How can a pair of helices cover a broad, greasy surface while also satisfying the polar groups at its rim? That is the problem posed by this bacterial DUF2283 domain-containing protein, whose strands present nonpolar side chains bordered by charges and exposed backbone. Every structure and every shift in binding described here is a computed prediction, unconfirmed by measurement.

Target sequence: MKIKYDPEADVLILILRDVPPVDAVEEEGGVIISYGEDNKPVSVEFLNASSHNIIDNNELNITLQTSKTASLL

Starting 77-residue minibinder: QKKYRISTEALEEILEYLEEFEEEVEEMMEEAMEALAAAGGGDPELIARIRFYYETLLLLRRIKKFIINILEKRRQQ

Predicted starting complex, target first:
Amino acid sequence: MKIKYDPEADVLILILRDVPPVDAVEEEGGVIISYGEDNKPVSVEFLNASSHNIIDNNELNITLQTSKTASLL
Amino acid sequence: QKKYRISTEALEEILEYLEEFEEEVEEMMEEAMEALAAAGGGDPELIARIRFYYETLLLLRRIKKFIINILEKRRQQ
Repeated sequence: MKIKYDPEADVLILILRDVPPVDAVEEEGGVIISYGEDNKPVSVEFLNASSHNIIDNNELNITLQTSKTASLL
Repeated sequence: QKKYRISTEALEEILEYLEEFEEEVEEMMEEAMEALAAAGGGDPELIARIRFYYETLLLLRRIKKFIINILEKRRQQ
């Protein structure tokens, strides 16, 4: 999983899987989910992340990769 | 009739990814704390790594709380 924050857009991005998205759906309240061909989430975007108390405006981009792979079951 | 464009199942799957990642970060932080103790407590690279893991855990918990709040609102409808 990778976590990124765009301070100009105030968008927090979770990249769950390293596969190309084929569709994206926006819900009211500022969440966008991108889906793969299997109809499962690939990434999540949180709009207005600082106003929702998700992110501090002073936080840097966080990129963290682990040896444990997220499973698609 | 429900009006949600994003499924409850998708939100729950995202929570599972976050919980698995949170567990991995907790394990990495515990290992770094043990290594710091073994090194006598003064290794600045290990101290910075532990701080980064802790801040990452706080961020993950805020993200989870935001998603859980969406799910709770749906249950009240």

All mutations are in the binder. Each variant is built on the best design so far and compared with it.

## A hydroxyl at position 66

What does p.Phe66Tyr do? The variant ranks about the same and is not kept. On the binder's second helix, the ring still lies against the target's Val31, Phe46, His52 and Ile54, and adds a hydrogen bond to its Gly29 backbone. Binder Arg5 meanwhile loses one, perhaps offsetting the gain.

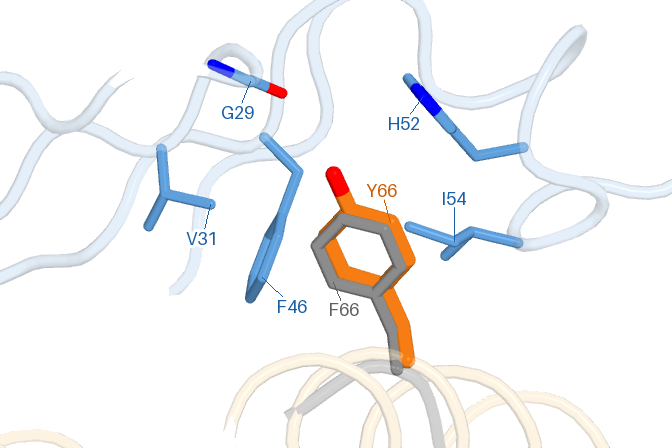
p.Phe66Tyr beside target Gly29, Phe46 and His52, with the old side chain gray, the new one orange and target residues blue. Only one of the repeated predictions is pictured each time, with dashes for its possible hydrogen bonds; the description keeps to bonds found in a majority of the models.

## Positions 24 and 67

How does p.Glu24Pro/p.Ile67Leu fare? It performs comparably in silico and is set aside. Leucine preserves isoleucine's contact with target Phe46. Proline, in the first helix, gives up only glancing contacts with target Thr66 and Lys68. Binder Arg5 loses its hydrogen bonds without evident cost.

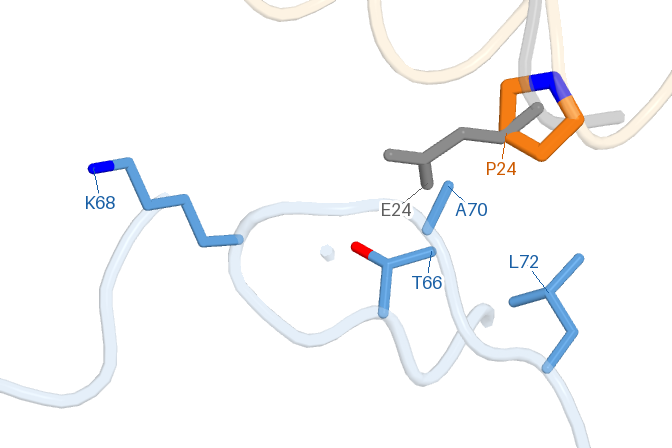
p.Glu24Pro near target Thr66 and Lys68.

## Positions 7 and 21

What follows from p.Ser7Ala/p.Phe21Thr? The pair ranks better and is carried forward. In the first helix, Ala7 rests against target Glu27, where serine only grazed target Tyr35. Thr21 keeps phenylalanine's contact with target Met1 but releases Ile3 and Leu64. Binder Leu11 now reaches target Ile33, so the helix may sit differently, though neither mutation can be credited alone.

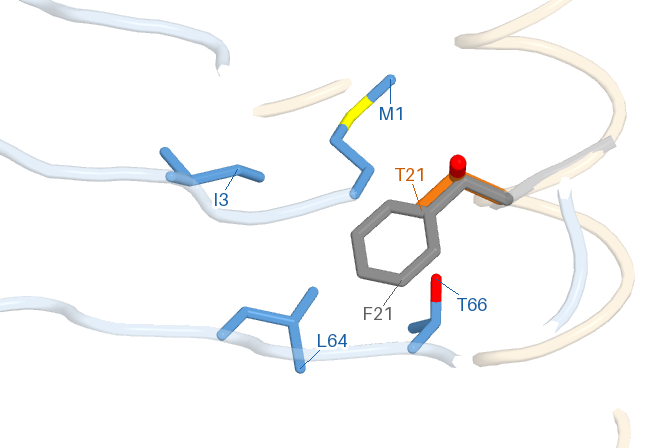
p.Phe21Thr with target Met1, Ile3 and Leu64.

## Positions 52 and 59

And p.Phe52Leu/p.Leu59Ser? This variant is less likely to bind, by the model, and is dropped. Position 52 loses only faint contacts. Leu59, however, nestles against the target's Ile54 and Ile55, which small, polar serine no longer reaches. That lost nonpolar cover is the likelier cause, although binder Arg62 also loses a hydrogen bond.

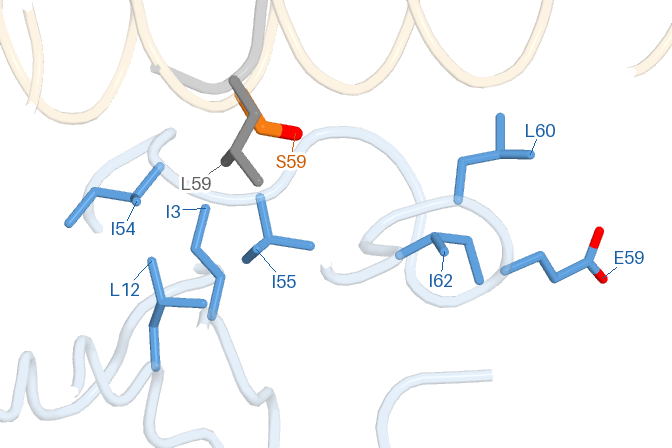
p.Leu59Ser near target Ile54, Ile55 and Leu60.

## Leucine at position 66

What happens with p.Phe66Leu? It underperforms in silico, so phenylalanine stays. Leucine retains the target's Phe46, His52 and Ile54 but misses Val31, and binder Leu59 slips off target Ile54. Since tyrosine is tolerated here, a broad aromatic ring probably fills this space better than a branched chain.

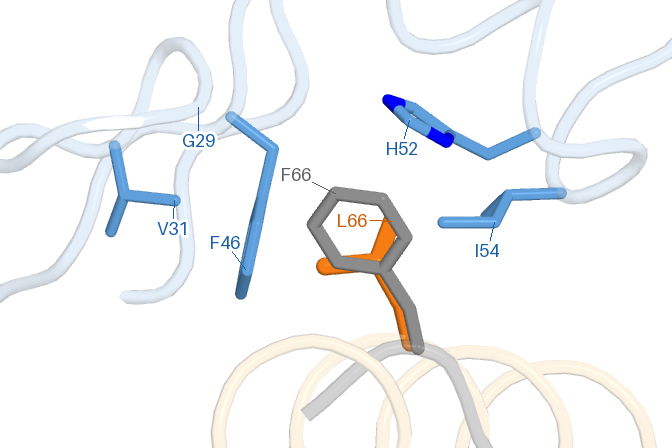
p.Phe66Leu among target Val31, Phe46, His52 and Ile54.

## Asparagine at position 62

Does p.Arg62Asn make a difference? The ranking is essentially unchanged, and the mutation is not adopted. Arginine both touches target Ile54 and hydrogen-bonds to its backbone, whereas asparagine here only touches it. Neither that bond nor the positive charge appears essential.

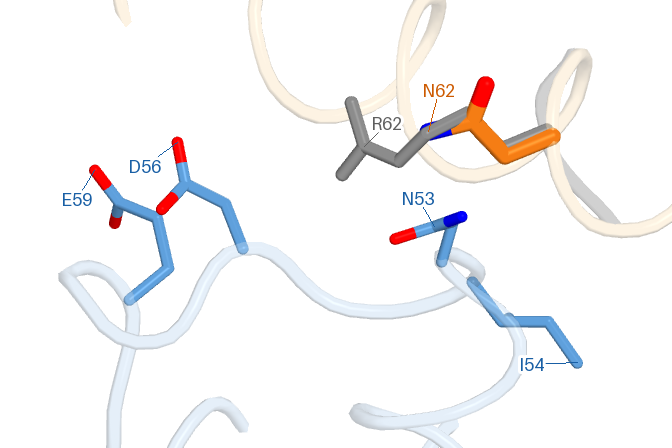
p.Arg62Asn beside target Asn53, Ile54 and Asp56.

## Along the first helix

How does p.Lys3Leu/p.Tyr17Ile/p.Glu20His/p.Thr21Tyr compare? It is about as likely to bind, by the model, and is left behind. Tyr21 adds a hydrogen bond to the target's Met1 backbone and contacts with its Leu64 and Gln65. Ile17 keeps only Leu16 of tyrosine's target partners, losing Met1, Thr69 and Leu72. Positions 3 and 20 hardly engage, so the gains and losses may simply cancel.

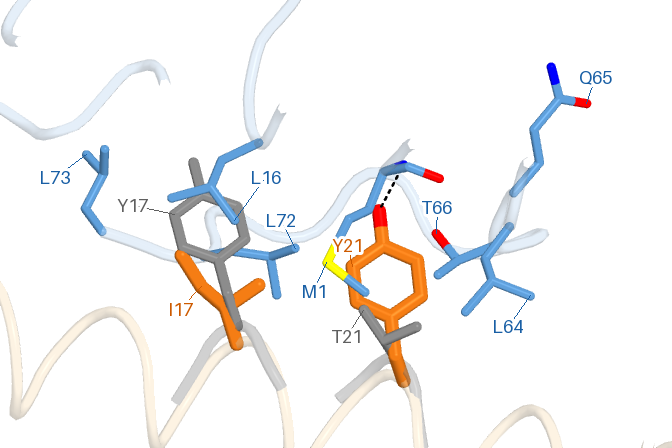
p.Thr21Tyr and p.Tyr17Ile with target Met1, Leu16 and Leu64.

## A ring at position 62

What about p.Arg62Phe? It ranks worse and is discarded. The ring meets target His52 and Ile54 but cannot hydrogen-bond to the backbone. Asparagine loses that bond harmlessly, so the ring's bulk or nonpolar character is a more plausible cause. Binder Leu59 also loses its hold on target Ile54.

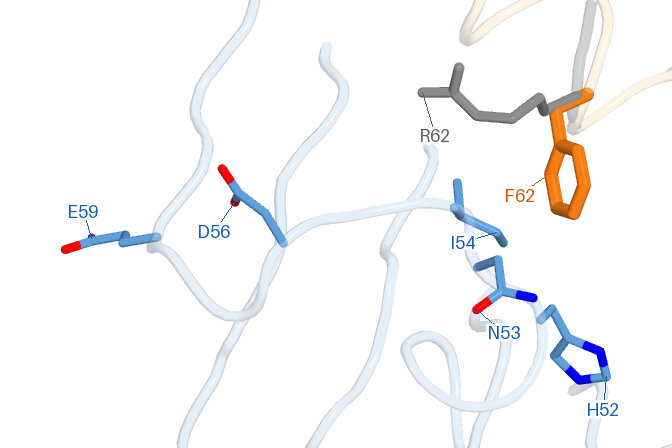
p.Arg62Phe near target His52, Ile54 and Asp56.

## Mutations on both helices

Where does p.Leu18Phe/p.Glu24Asn/p.Phe52Ser/p.Ile63Arg land? It ranks far worse and is rejected. No reliable bound arrangement emerges, so only the old contacts offer clues. Ile63 sits among the target's Leu12, Leu14 and Phe46, where burying arginine's charge should be costly. Leu18 touches target Met1, and the other two positions are peripheral. Arg63 is the leading suspect, but is not tested alone.

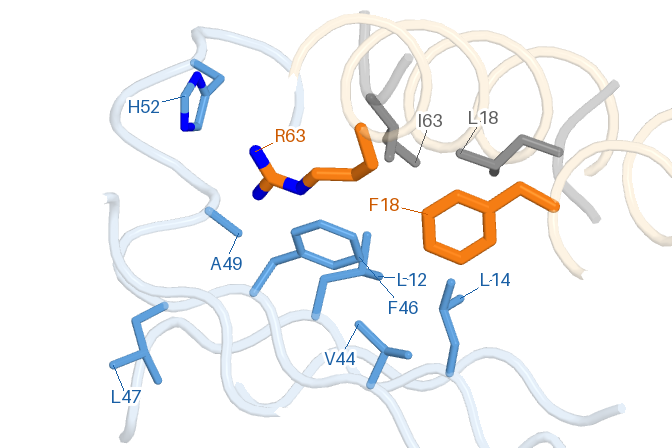
p.Ile63Arg and p.Leu18Phe, with target Leu12, Leu14 and Phe46.

## Positions 16, 18, 20 and 59

What comes of p.Glu16Asp/p.Leu18Glu/p.Glu20Met/p.Leu59Val? The variant is much less likely to bind, by the model, and is dropped. Its placement on the target is uncertain. Glutamate puts a charge where Leu18 meets target Met1, and valine shortens the side chain covering target Ile54 and Ile55. Either could matter more than positions 16 and 20, which have little or no target contact.

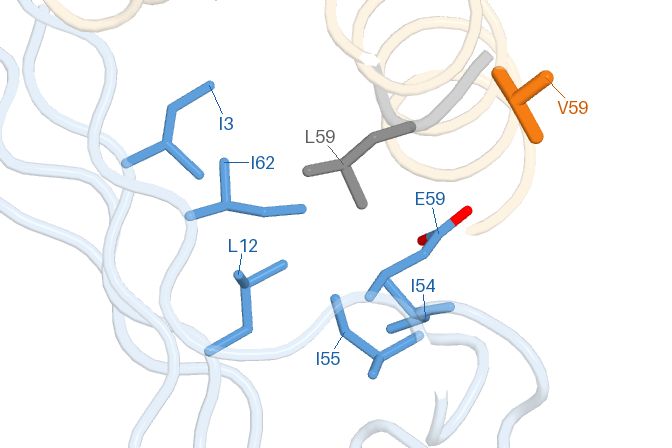
p.Leu59Val, overlaid on the earlier design's pose, near target Ile54 and Ile55.

## Early turns of the first helix

How does p.Ile6Val/p.Ala7Asp/p.Ala10Ser/p.Leu11Glu perform? It underperforms in silico and is not retained. Val6 and Asp7 lose their predecessors' contacts with target Tyr35 and Glu27, respectively. Ser10 hydrogen-bonds to target Tyr35 but gives up alanine's contacts with Ile33 and Pro41. Glu11 leaves target Ile33 and approaches the like-charged Glu27. Repulsion and lost nonpolar contact probably both contribute.

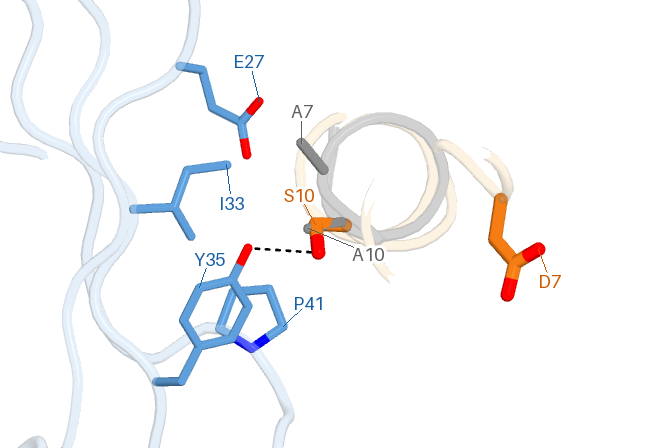
p.Ala10Ser and p.Ala7Asp with target Glu27, Ile33, Tyr35 and Pro41.

## Positions 16, 21, 24 and 55

What is the effect of p.Glu16Met/p.Thr21Lys/p.Glu24Gln/p.Glu55Asn? The combination ranks worse and is set aside. Lys21 touches target Met1, as threonine does, while the other positions go from little or no contact to none that persists. Binder Ile63 loses target Leu14, but the contacts give no clear explanation.

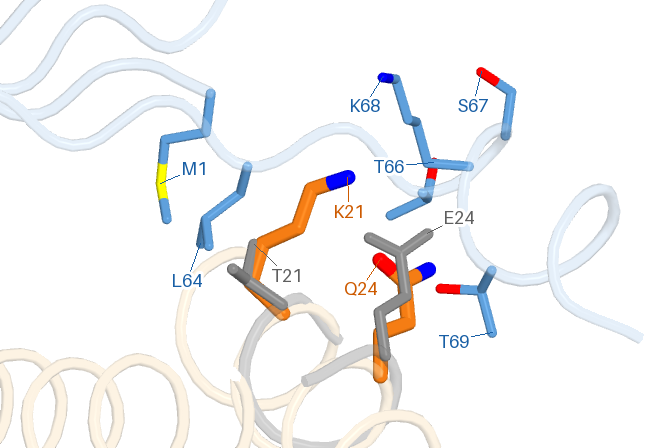
p.Thr21Lys and p.Glu24Gln near target Met1, Thr66 and Lys68.

## Tyrosine at position 11

What does p.Leu11Tyr bring? It outperforms the best design so far in silico and takes its place. Leucine reaches only target Ile33, while tyrosine spans both Ile33 and Val31. Although binder Ile14 loses Ile33, the larger, uncharged ring seems to cover this nonpolar strand surface more fully.

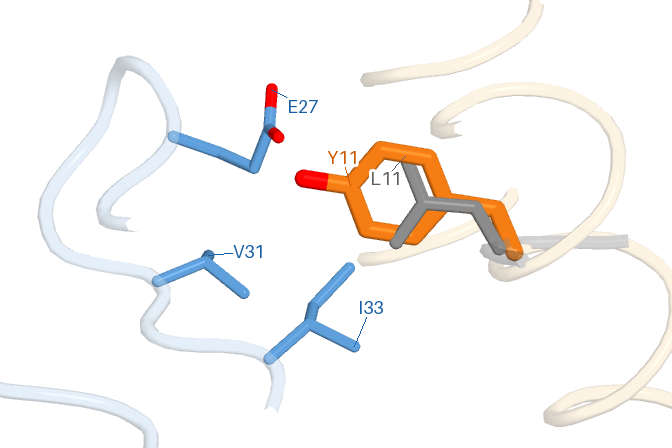
p.Leu11Tyr with target Glu27, Val31 and Ile33.

## Positions 3, 6, 62 and 66

How does p.Lys3Arg/p.Ile6Arg/p.Arg62Asn/p.Phe66Tyr turn out? It is more likely to bind, by the model, and all four mutations are carried forward. Arg6 keeps isoleucine's contact with target Tyr35, adding a salt bridge to Asp23 and a hydrogen bond to Asn39. Tyr66 keeps the ring's contacts and hydrogen-bonds to target His52 and the Gly29 backbone. Asn62 gives up a salt bridge to target Asp56 but this time preserves the bond to the Ile54 backbone. Position 3 still just brushes target Val25.

The mutations at 62 and 66 are individually neutral in earlier designs, which points toward Arg6, but the gain may depend on the combination.

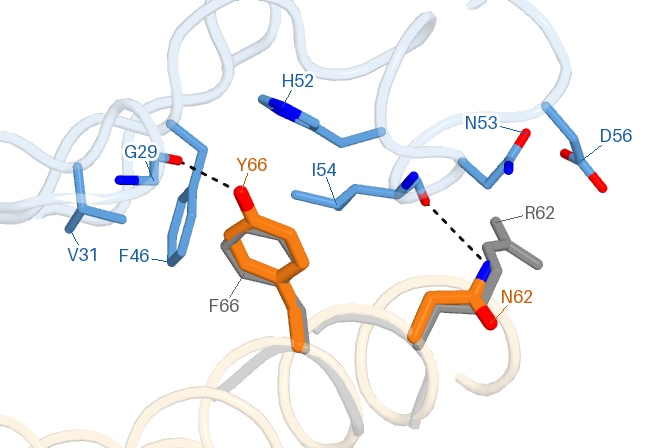
p.Phe66Tyr and p.Arg62Asn with target Gly29, His52, Ile54 and Asp56.

## Position 68

Does p.Ile68Tyr change anything? It ranks level with the best design so far and is not kept. Neither side chain makes lasting contact with the target, so the ring presumably has nothing to offer the interface.

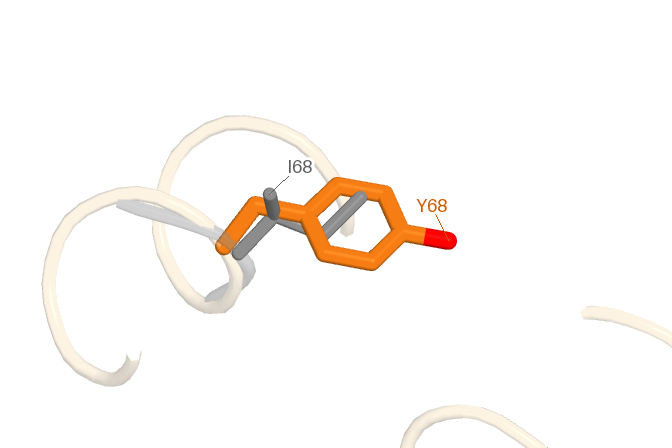
p.Ile68Tyr, with no target residue close enough to be drawn.

## Position 25

And p.Val25Leu? It performs much the same in silico, so valine stays. The longer leucine firms up a slight contact with target Leu64, apparently too small a change to matter.

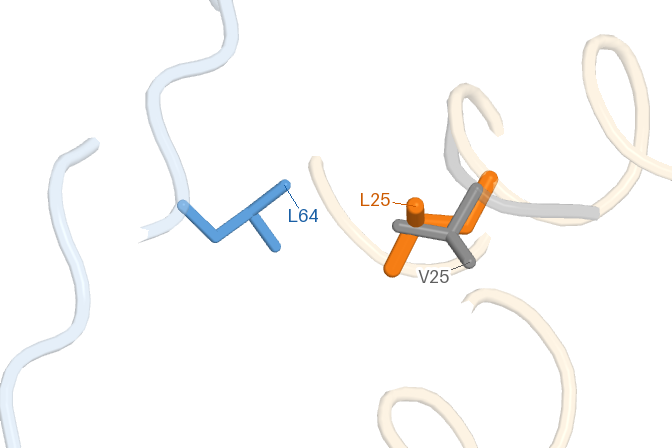
p.Val25Leu beside target Leu64.

## What this target wants

The overall best design carries p.Lys3Arg/p.Ile6Arg/p.Ser7Ala/p.Leu11Tyr/p.Phe21Thr/p.Arg62Asn/p.Phe66Tyr. It ranks far better than the start, and its interface is predicted with confidence.

Final sequence: QKRYRRATEAYEEILEYLEETEEEVEEMMEEAMEALAAAGGGDPELIARIRFYYETLLLLRNIKKYIINILEKRRQQ

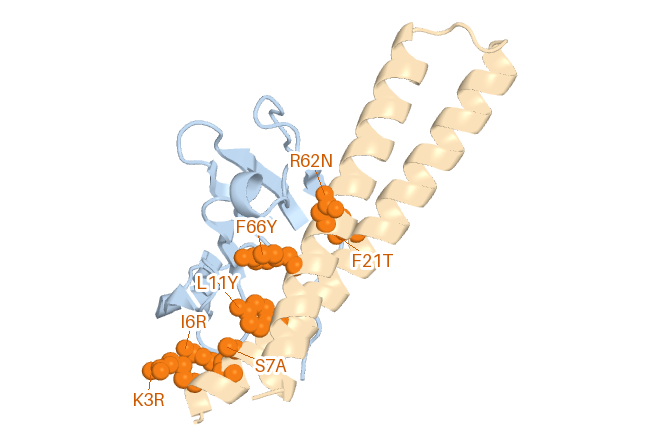
The final complex, with the target pale blue, the binder pale orange and side chains that differ from the start as orange spheres.

The predictions favor a nonpolar center. On the binder's second helix, Leu59 covers target Ile54 and Ile55, Ile63 meets target Leu12, Leu14 and Phe46, and an aromatic ring at 66 lies against target Phe46, His52 and Ile54. On the first helix, Tyr11 spans target Val31 and Ile33, while Ala10, Ile14, Tyr17 and Leu18 extend the cover to target Pro41, Val44, Leu16 and Met1.

At the rim, they favor polar partners: binder Arg6 for target Asp23, binder Arg74 for target Glu27, and asparagine or arginine at 62 beside the target's Ile54 backbone. Extra hydrogen bonds alone do not guarantee a better ranking.

The predictions weigh against leucine at binder position 66 and phenylalanine at 62. Less certainly, because these come with other mutations, they discourage shortening Leu59, placing charges at 18 or 63, and bringing acidic side chains near target Glu27.